# A minibinder for a transposase zinc-ribbon protein

Our target is a transposase zinc-ribbon domain-containing protein from a Bacteroidota bacterium.

Target sequence: MPFKSPKKKTWQIAGRLSHFKNVFPDDEACLSLLSAHKWKAGFVCIKCGGINYCKGKTLLSRRCTKCKTEESATAHTVFHGCKIPLVKAFEIAFMVCNIADISSYEMSRQLDMRHMTCYNFQKKVQACVNGEKRDPVFESLQIEVNKRVQA

Starting binder: MSDKDLEEFEKFVKEVAQGKIDVDEETIDRGERYYEKAKKTSKDKDAVRSLLFEFYFASGFALRRKRQQQ

This is the structural model for those sequences.
Amino acid sequence: MPFKSPKKKTWQIAGRLSHFKNVFPDDEACLSLLSAHKWKAGFVCIKCGGINYCKGKTLLSRRCTKCKTEESATAHTVFHGCKIPLVKAFEIAFMVCNIADISSYEMSRQLDMRHMTCYNFQKKVQACVNGEKRDPVFESLQIEVNKRVQA
Amino acid sequence: MSDKDLEEFEKFVKEVAQGKIDVDEETIDRGERYYEKAKKTSKDKDAVRSLLFEFYFASGFALRRKRQQQ
């Protein structure tokens, strides 16, 4: 019996995934969250430091009014340039964070996605969660958790 | 005080991250109730959604109780 993982633990995580999907049901919801998170402290242009912006060409992107540089909500995050739908990337990130040692084969099955696609994105998320790579989406959470535990 | 419900939601998320609260279906339901209250009353709707994202990932970090804690 090479694996004896309890079906109950898998079922409990699937239930949480279902609740997560209710809050982030599509790419637009996910993008809206990334936009709000990225600019929580206010807009600052990544190129010139200008603080004023207008709507960019793509959904929830921002264009600096000083230098015209556009920045998407996904830019400079693990979600940037993602070849999979953003909602699926969010679901992988959720499962990697909430299921210890989840296999990419199980994620492939749960999400009806190619195994290597799941594996490649899982590795990116794990690097951030383990502190091996910086990502602004996960970095503040990692720092806060570490502070609370050490106190 | 201005964003009381948002502050309460944030406090709950931090308690989950600290491991003070076991994470199960009830914990998720409680977090969603804090979200709904903050969503209704907070002027900063983007902060409320950002905090919900943080809740789901903080609960994940708390569950893993990570190798980093060991």
């Amino acid at each position: 019996m090479p694996f004896k993982s309890p079906k109950k633990k898998t079922w409990q995580i699937a239930g949480r995934l279902s609740h997560f999907k209710n809050v982030f049901p599509d790419d637009e919801a996910c993008l809206s969250l990334l936009s709000a998170h990225k600019w929580k402290a206010g807009f600052v242009c990544i190129k010139c430091g200008g603080i004023n912006y207008c709507k960019g060409k793509t959904l929830l992107s921002r264009r600096c009014t000083k230098c015209k540089t556009e920045e998407s909500a996904t830019a400079h995050t693990v979600f940037h340039g993602c070849k999979i739908p953003l909602v699926k990337a969010f679901e992988i990130a959720f499962m990697v964070c909430n299921i210890a040692d989840i296999s990419s084969y199980e994620m492939s099955r749960q999400l009806d996605m190619r195994h290597m696609t799941c594996y490649n994105f899982q590795k990116k998320v794990q690097a951030c969660v383990n502190g091996e790579k910086r990502d602004p989406v996960f970095e503040s959470l990692q720092i806060e958790v570490n502070k609370r535990v050490q106190a | 005080m201005s964003d009381k419900d948002l502050e309460e939601f944030e406090k709950f998320v931090k308690e989950v991250a600290q491991g003070k609260i076991d994470v199960d279906e009830e914990t998720i339901d409680r977090g969603e109730r804090y979200y709904e209250k903050a969503k209704k009353t907070s002027k900063d709707k983007d902060a409320v959604r950002s905090l919900l994202f943080e809740f789901y990932f903080a609960s994940g970090f708390a569950l893993r109780r990570k190798r980093q804690q060991q």

Every structure and binding outcome here is predicted in silico, and none is measured.

## Helix 3 and the target's hydrophobic face

We begin on the binder's third helix with glycine 60 to valine, whose predicted interface is likely worse than that of the parent sequence. Gly60 only grazes the target's Cys97 and Asn98, and with valine there is no reliable pose to inspect. Perhaps the helix lies too close to the target here to admit a branched side chain. We keep glycine.

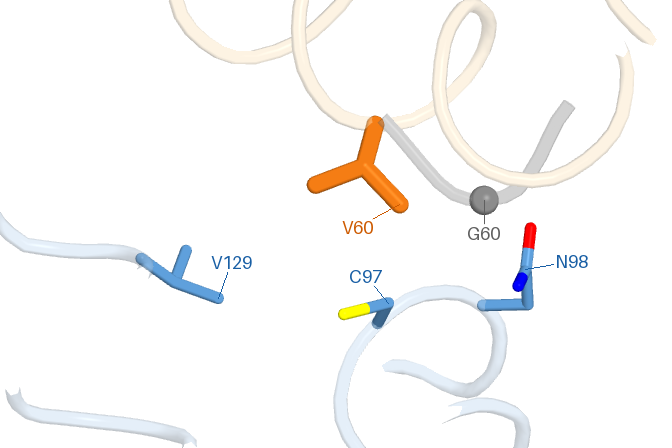
Glycine 60 to valine near Cys97, Asn98 and Val129, with the old side chain in gray, the new one in orange and target residues in blue. Only one of the repeated predictions is pictured each time, with dashes for its possible hydrogen bonds; the discussion ignores those that don't recur across predictions.

Consider arginine 67 to glutamate, near the end of that helix, which tends to improve predicted binding. Arginine forms a salt bridge with the target's Asp101, whereas glutamate forms one with its Lys9. Reversing the charge thus changes partners, and the new pairing may suit the helix end better. This design becomes the parent sequence.

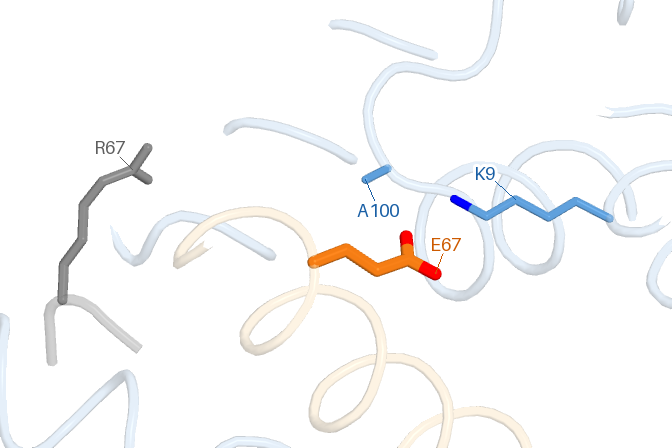
Arginine 67 to glutamate beside the target's Lys9 and Ala100, with the old binder laid onto the new pose.

For phenylalanine 53 to tyrosine, the computed effect on binding is unfavorable. Phe53, on helix 3, nestles among the target's Phe20, Phe24, Leu33, Phe90 and Val137. Tyrosine keeps only Leu33 and Val137, although the binder's Arg49 now reaches Phe24. A hydroxyl is probably hard to accommodate in so oily a pocket, and phenylalanine stays.

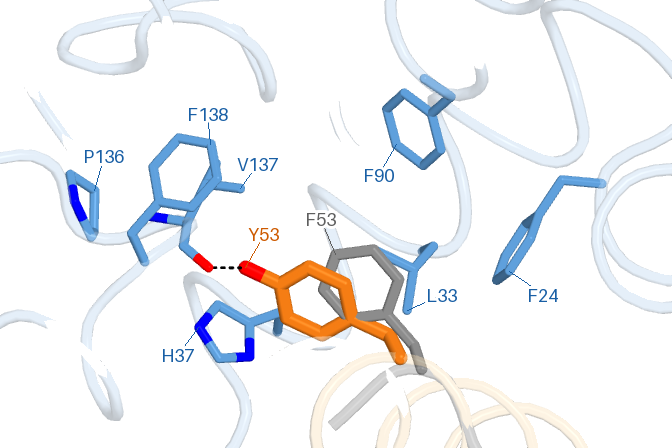
Phenylalanine 53 to tyrosine among the target's Phe24, Leu33, His37, Phe90 and Val137.

Two turns along, phenylalanine 61 to methionine is predicted to stabilize the complex. Methionine retains the ring's contacts with the target's Cys97, Val129 and Gln142, and adds Leu141 and a backbone-to-backbone hydrogen bond with Cys97. The binder's Arg49 again meets Phe24. A flexible side chain may let the two backbones settle together. We carry this substitution forward.

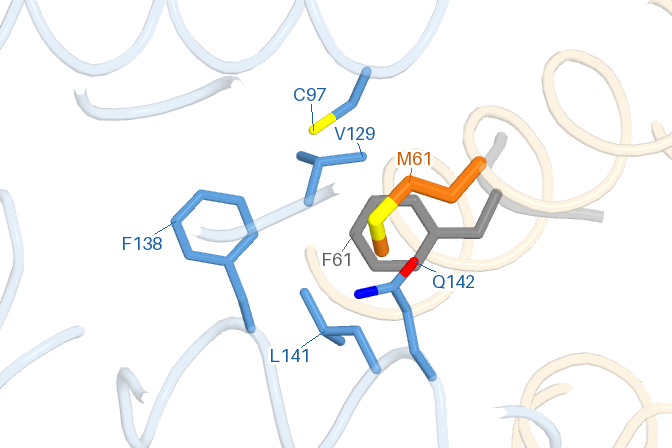
Phenylalanine 61 to methionine with the target's Cys97, Val129, Leu141 and Gln142.

Following phenylalanine 53 to methionine, predicted binding is essentially unaltered. Methionine loses the target's Phe90 but holds the rest of the pocket, while the binder's Arg49 gains a hydrogen bond to the backbone of the target's Ala29. Taken with the tyrosine result, this suggests that nonpolar character matters more here than a ring. The parent sequence stands.

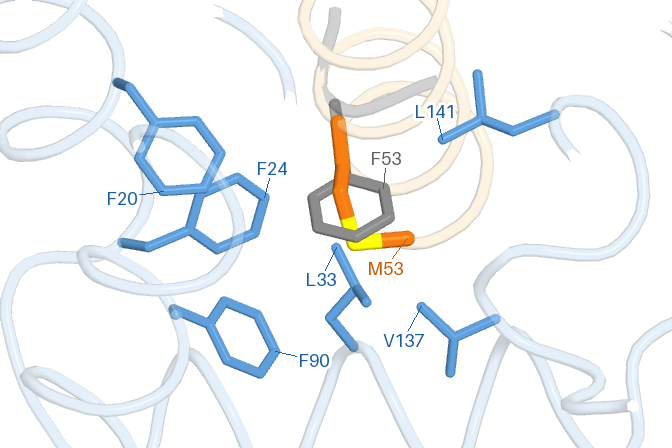
Phenylalanine 53 to methionine amid the target's Phe20, Phe24, Leu33, Phe90 and Val137.

The design with phenylalanine 57 to methionine far outperforms the parent sequence in predicted binding. Both side chains, in the middle of helix 3, rest against the target's Phe20, Ala93, Phe94 and Cys97, but methionine trades Phe138 for Leu141. The binder's Glu54 also begins to touch and hydrogen-bond with the target's Ser140. Plausibly, a pliable chain fits this hollow better than a rigid ring. This is our new parent sequence.

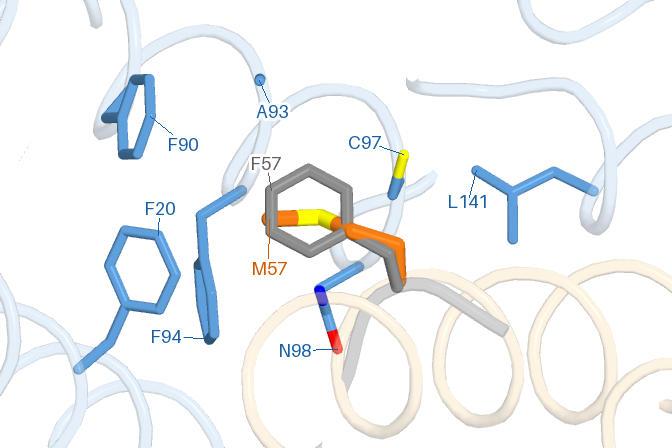
Phenylalanine 57 to methionine surrounded by the target's Phe20, Ala93, Phe94, Cys97 and Leu141.

## The target's C-terminal helix

On binder helix 1, glutamine 18 to tyrosine gives a predicted interface about as good as that of the parent sequence. Glutamine has no consistent partner in this parent, and tyrosine leans on the target's Ile143. The added contact brings no evident benefit, so we keep glutamine.

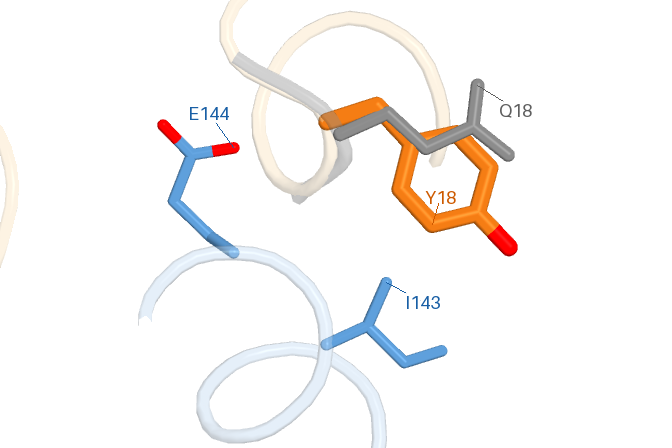
Glutamine 18 to tyrosine near the target's Ile143 and Glu144.

Take arginine 65 to tyrosine, on helix 3, which tends to leave modelled binding alone. A salt bridge with the target's Glu144 gives way to packing against its Val145 and Arg148, and the binder's Glu54 no longer rests on Ser140. Gains and losses may cancel, and we retain arginine.

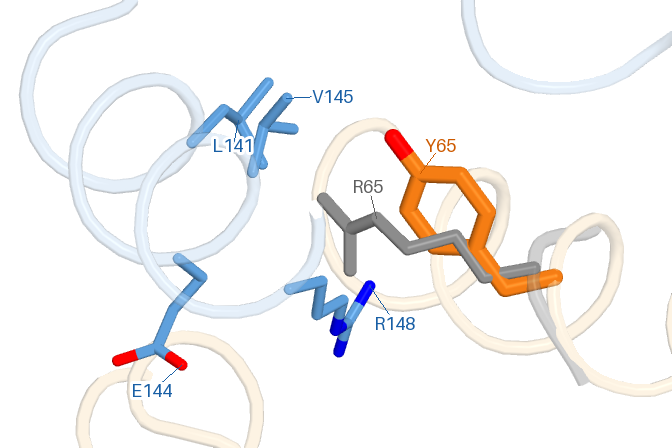
Arginine 65 to tyrosine alongside the target's Glu144, Val145 and Arg148.

## Along binder helices 2 and 3

The computed effect of leucine 52 to tryptophan, on helix 3, is strongly unfavorable for binding. Leucine touches just the target's Val23, while tryptophan also reaches His19, Phe20 and Phe24. The binder's Glu32 and Arg49 gain contacts too. However, its Asp46 lets go of the target's Ser32 and Ala36, and its Glu54 loses the hydrogen bond to Ser140. The bulky ring may lever the helix out of position, so more local contact need not mean a better fit. Leucine stays.

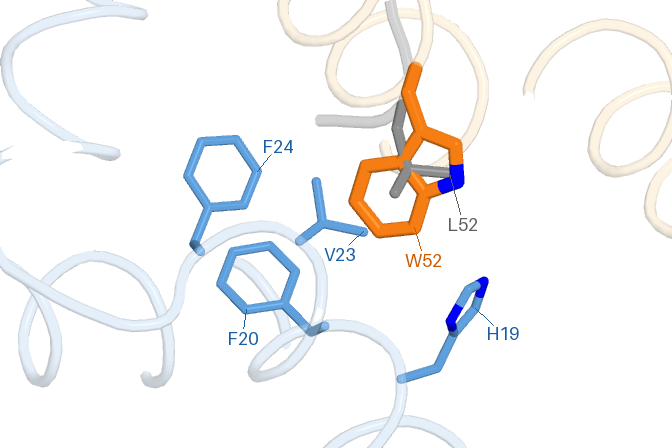
Leucine 52 to tryptophan against the target's His19, Phe20, Val23 and Phe24.

On the same helix, glutamate 54 to glutamine is expected to leave the complex about as stable as before. Glutamate hydrogen-bonds to the target's Ser140, whereas glutamine merely brushes Ser140 and His37. Elsewhere, the binder's Phe53 picks up the target's Phe138, and its Asp46 loses the bond to Ser32. Neither hydrogen bond appears essential. We keep glutamate.

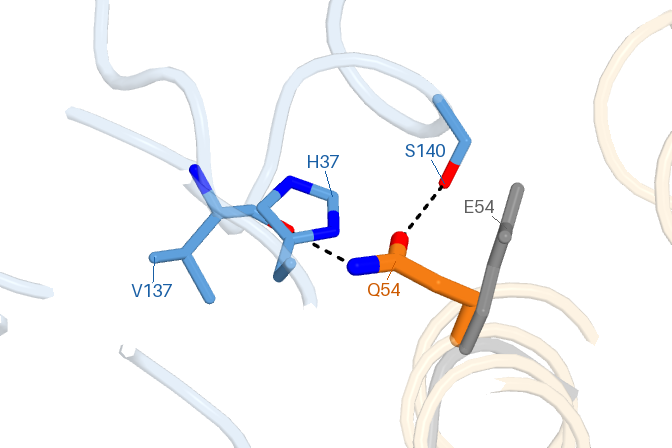
Glutamate 54 to glutamine near the target's His37, Val137 and Ser140.

With arginine 65 to histidine, predicted binding remains much the same. The salt bridge to the target's Glu144 disappears, and histidine lies against its Arg148. As with tyrosine, this position seems able to exchange charge pairing for ring packing. The parent sequence is unchanged.

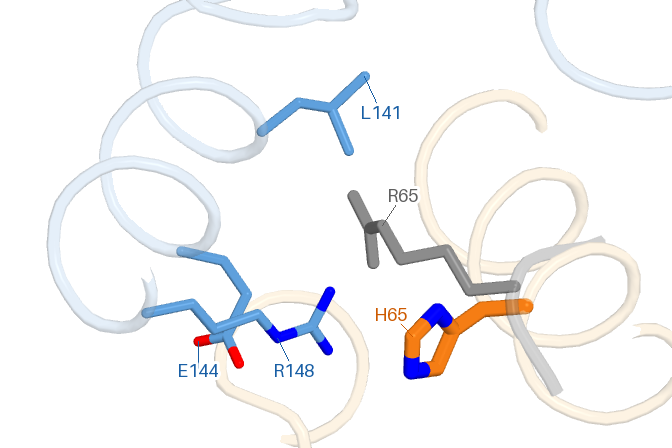
Arginine 65 to histidine beside the target's Leu141, Glu144 and Arg148.

The design with tyrosine 35 to asparagine, on helix 2, underperforms the parent sequence in predicted binding. Tyrosine lies against the target's His19, and the shorter asparagine finds no lasting partner. The binder's Ser59 gains a hydrogen bond to the target's Arg16, but Asp46 loses its bond to Ser32 and Glu54 its packing on Ser140. The ring probably helps seat this second helix, and we keep it.

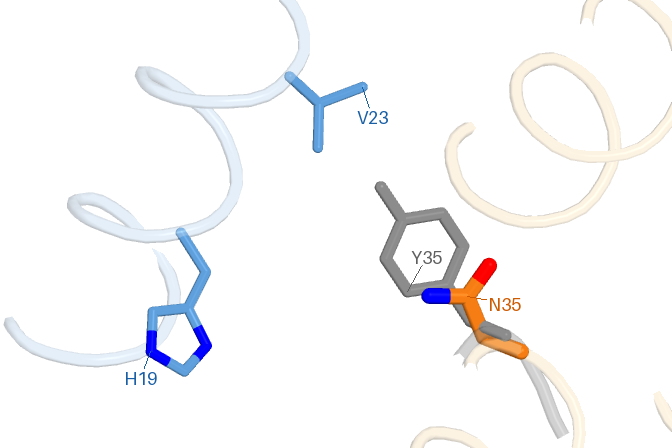
Tyrosine 35 to asparagine near the target's His19 and Val23.

For methionine 57 to alanine, the predicted interface is far worse than that of the parent sequence. Methionine spans the target's Phe20, Ala93, Phe94, Cys97 and Leu141, and alanine yields no trustworthy pose. A methyl group presumably leaves the hollow empty. Of the three residues tried here, the long, flexible one fares best, and it remains.

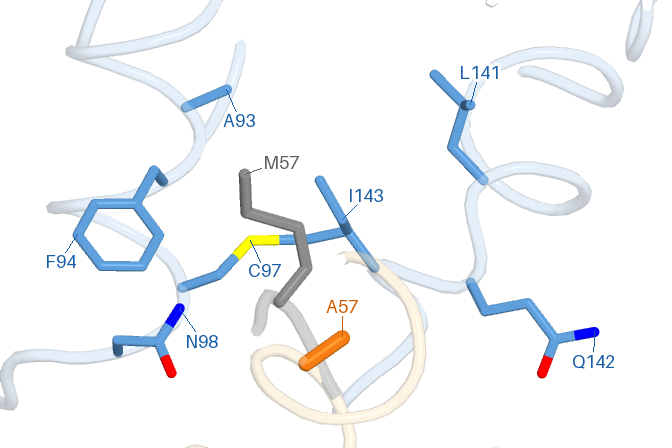
Methionine 57 to alanine with the target's Ala93, Phe94, Cys97 and Leu141.

Now consider arginine 64 to isoleucine, late in helix 3, which tends to strengthen predicted binding. Both residues lie against the target's Asn98, Ile99 and Ala100, and isoleucine gives up a hydrogen bond to the backbone of its Val96. The contacts alone do not explain the gain, though a compact hydrophobe may cover this patch more cheaply than a long, charged chain. This becomes the parent sequence.

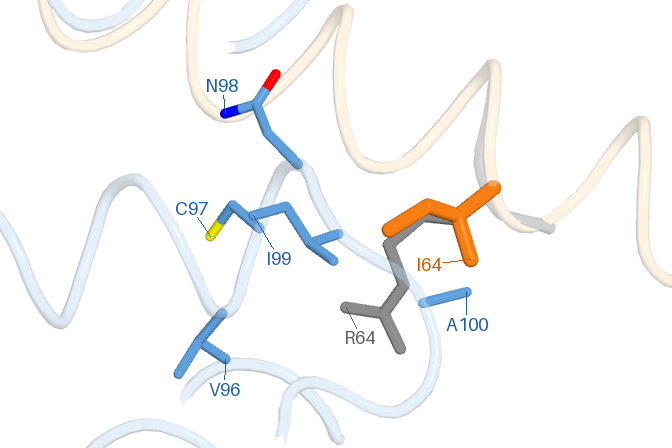
Arginine 64 to isoleucine against the target's Val96, Asn98, Ile99 and Ala100.

## Charged positions on the three binder helices

Glutamate 25 to histidine, on helix 2, is computed to be roughly neutral for binding. Glutamate forms a salt bridge with the target's Arg16. Histidine hydrogen-bonds to that same arginine and rests against it and Gln12, apparently a fair exchange. We stay with glutamate.

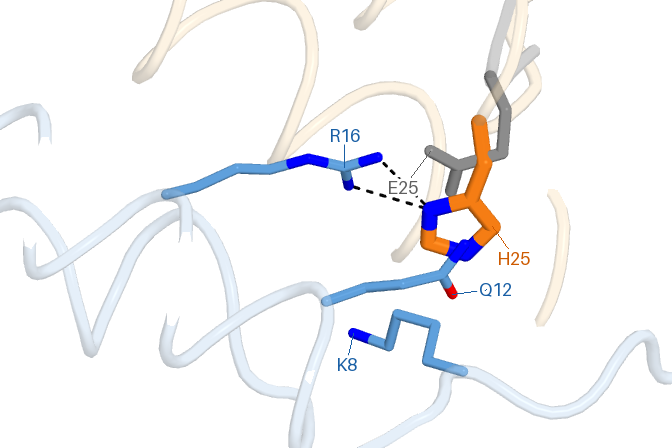
Glutamate 25 to histidine near the target's Lys8, Gln12 and Arg16.

Early in helix 3, aspartate 46 to asparagine leaves the predicted stability of the complex about where it was. Asparagine keeps the contact with the target's Ala36 but drops the hydrogen bond to its Ser32, further evidence that this bond is dispensable. We retain aspartate.

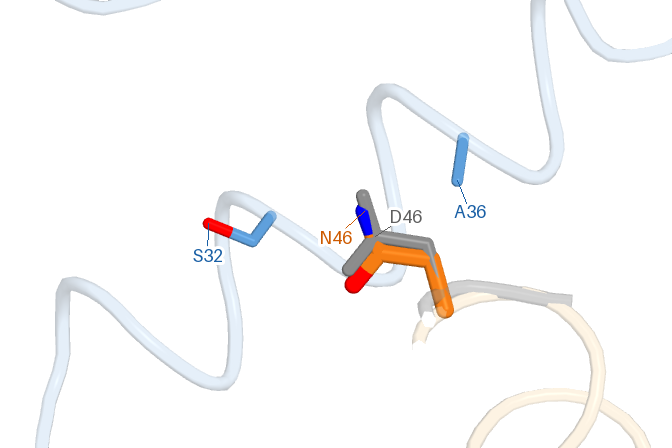
Aspartate 46 to asparagine beside the target's Ser32 and Ala36.

After lysine 14 to glutamate, on helix 1, expected binding hardly shifts. Neither side chain engages the target consistently, which is probably why even a charge reversal passes unnoticed. Lysine stays.

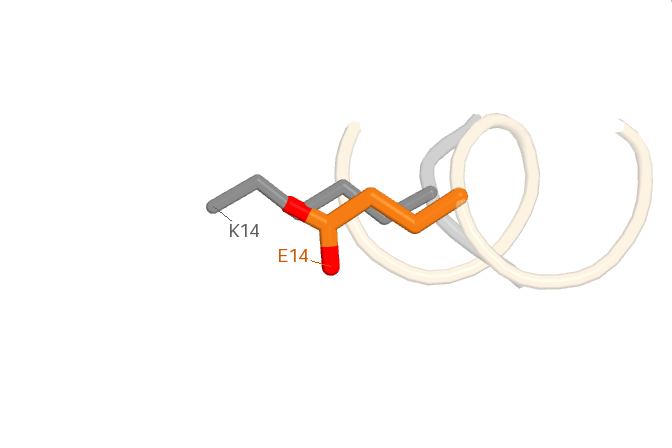
Lysine 14 to glutamate, with no target residue close enough to be drawn.

The design with glutamate 36 to aspartate, on helix 2, parallels the parent sequence in predicted binding. Glutamate only skims the target's His19, and the shorter aspartate makes no stable contact. There seems to be little to lose here, and we keep glutamate.

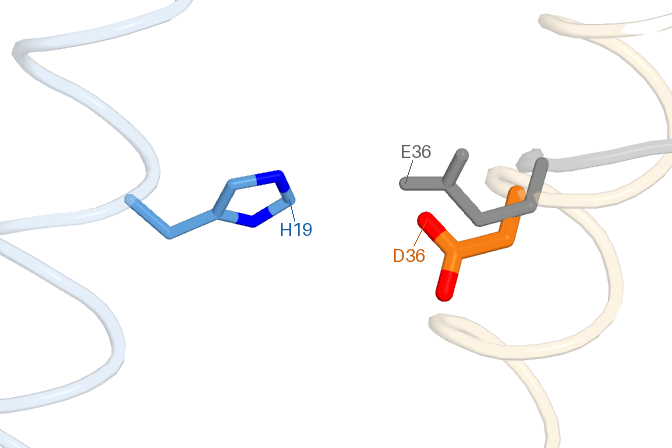
Glutamate 36 to aspartate near the target's His19.

## What the target wants from a binder

Our best design carries four substitutions: arginine 67 to glutamate, phenylalanine 61 to methionine, phenylalanine 57 to methionine and arginine 64 to isoleucine. Its interface is confidently modelled, and its predicted binding is far better than that of the starting binder.

Final binder: MSDKDLEEFEKFVKEVAQGKIDVDEETIDRGERYYEKAKKTSKDKDAVRSLLFEFYMASGMALIRKEQQQ

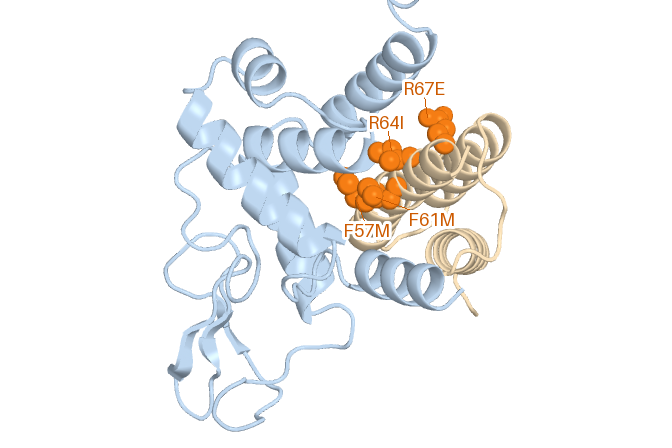
The whole final complex, with the target in pale blue, the binder in pale orange and side chains that differ from the start as orange spheres.

The predictions favor a hydrophobic stripe along binder helix 3. Position 53 takes phenylalanine or methionine in the pocket lined by the target's Phe24 and Leu33. Flexible methionines are preferred to phenylalanines at 57 and 61, facing the target's Cys97 and Leu141, and isoleucine at 64 suits its Asn98 to Ala100 stretch. Flanking this stripe, the predictions favor Glu67 opposite the target's Lys9 and Tyr35 against its His19.

They disfavor added bulk, such as valine at binder position 60 or tryptophan at 52, as well as a hydroxyl on the ring at 53 and shrinking 57 to alanine or 35 to asparagine. Positions 14, 18, 25, 36, 46, 54 and 65 tolerate the substitutions tried. Against this target, the fit of the nonpolar side chains appears to matter more than any one hydrogen bond at the edge.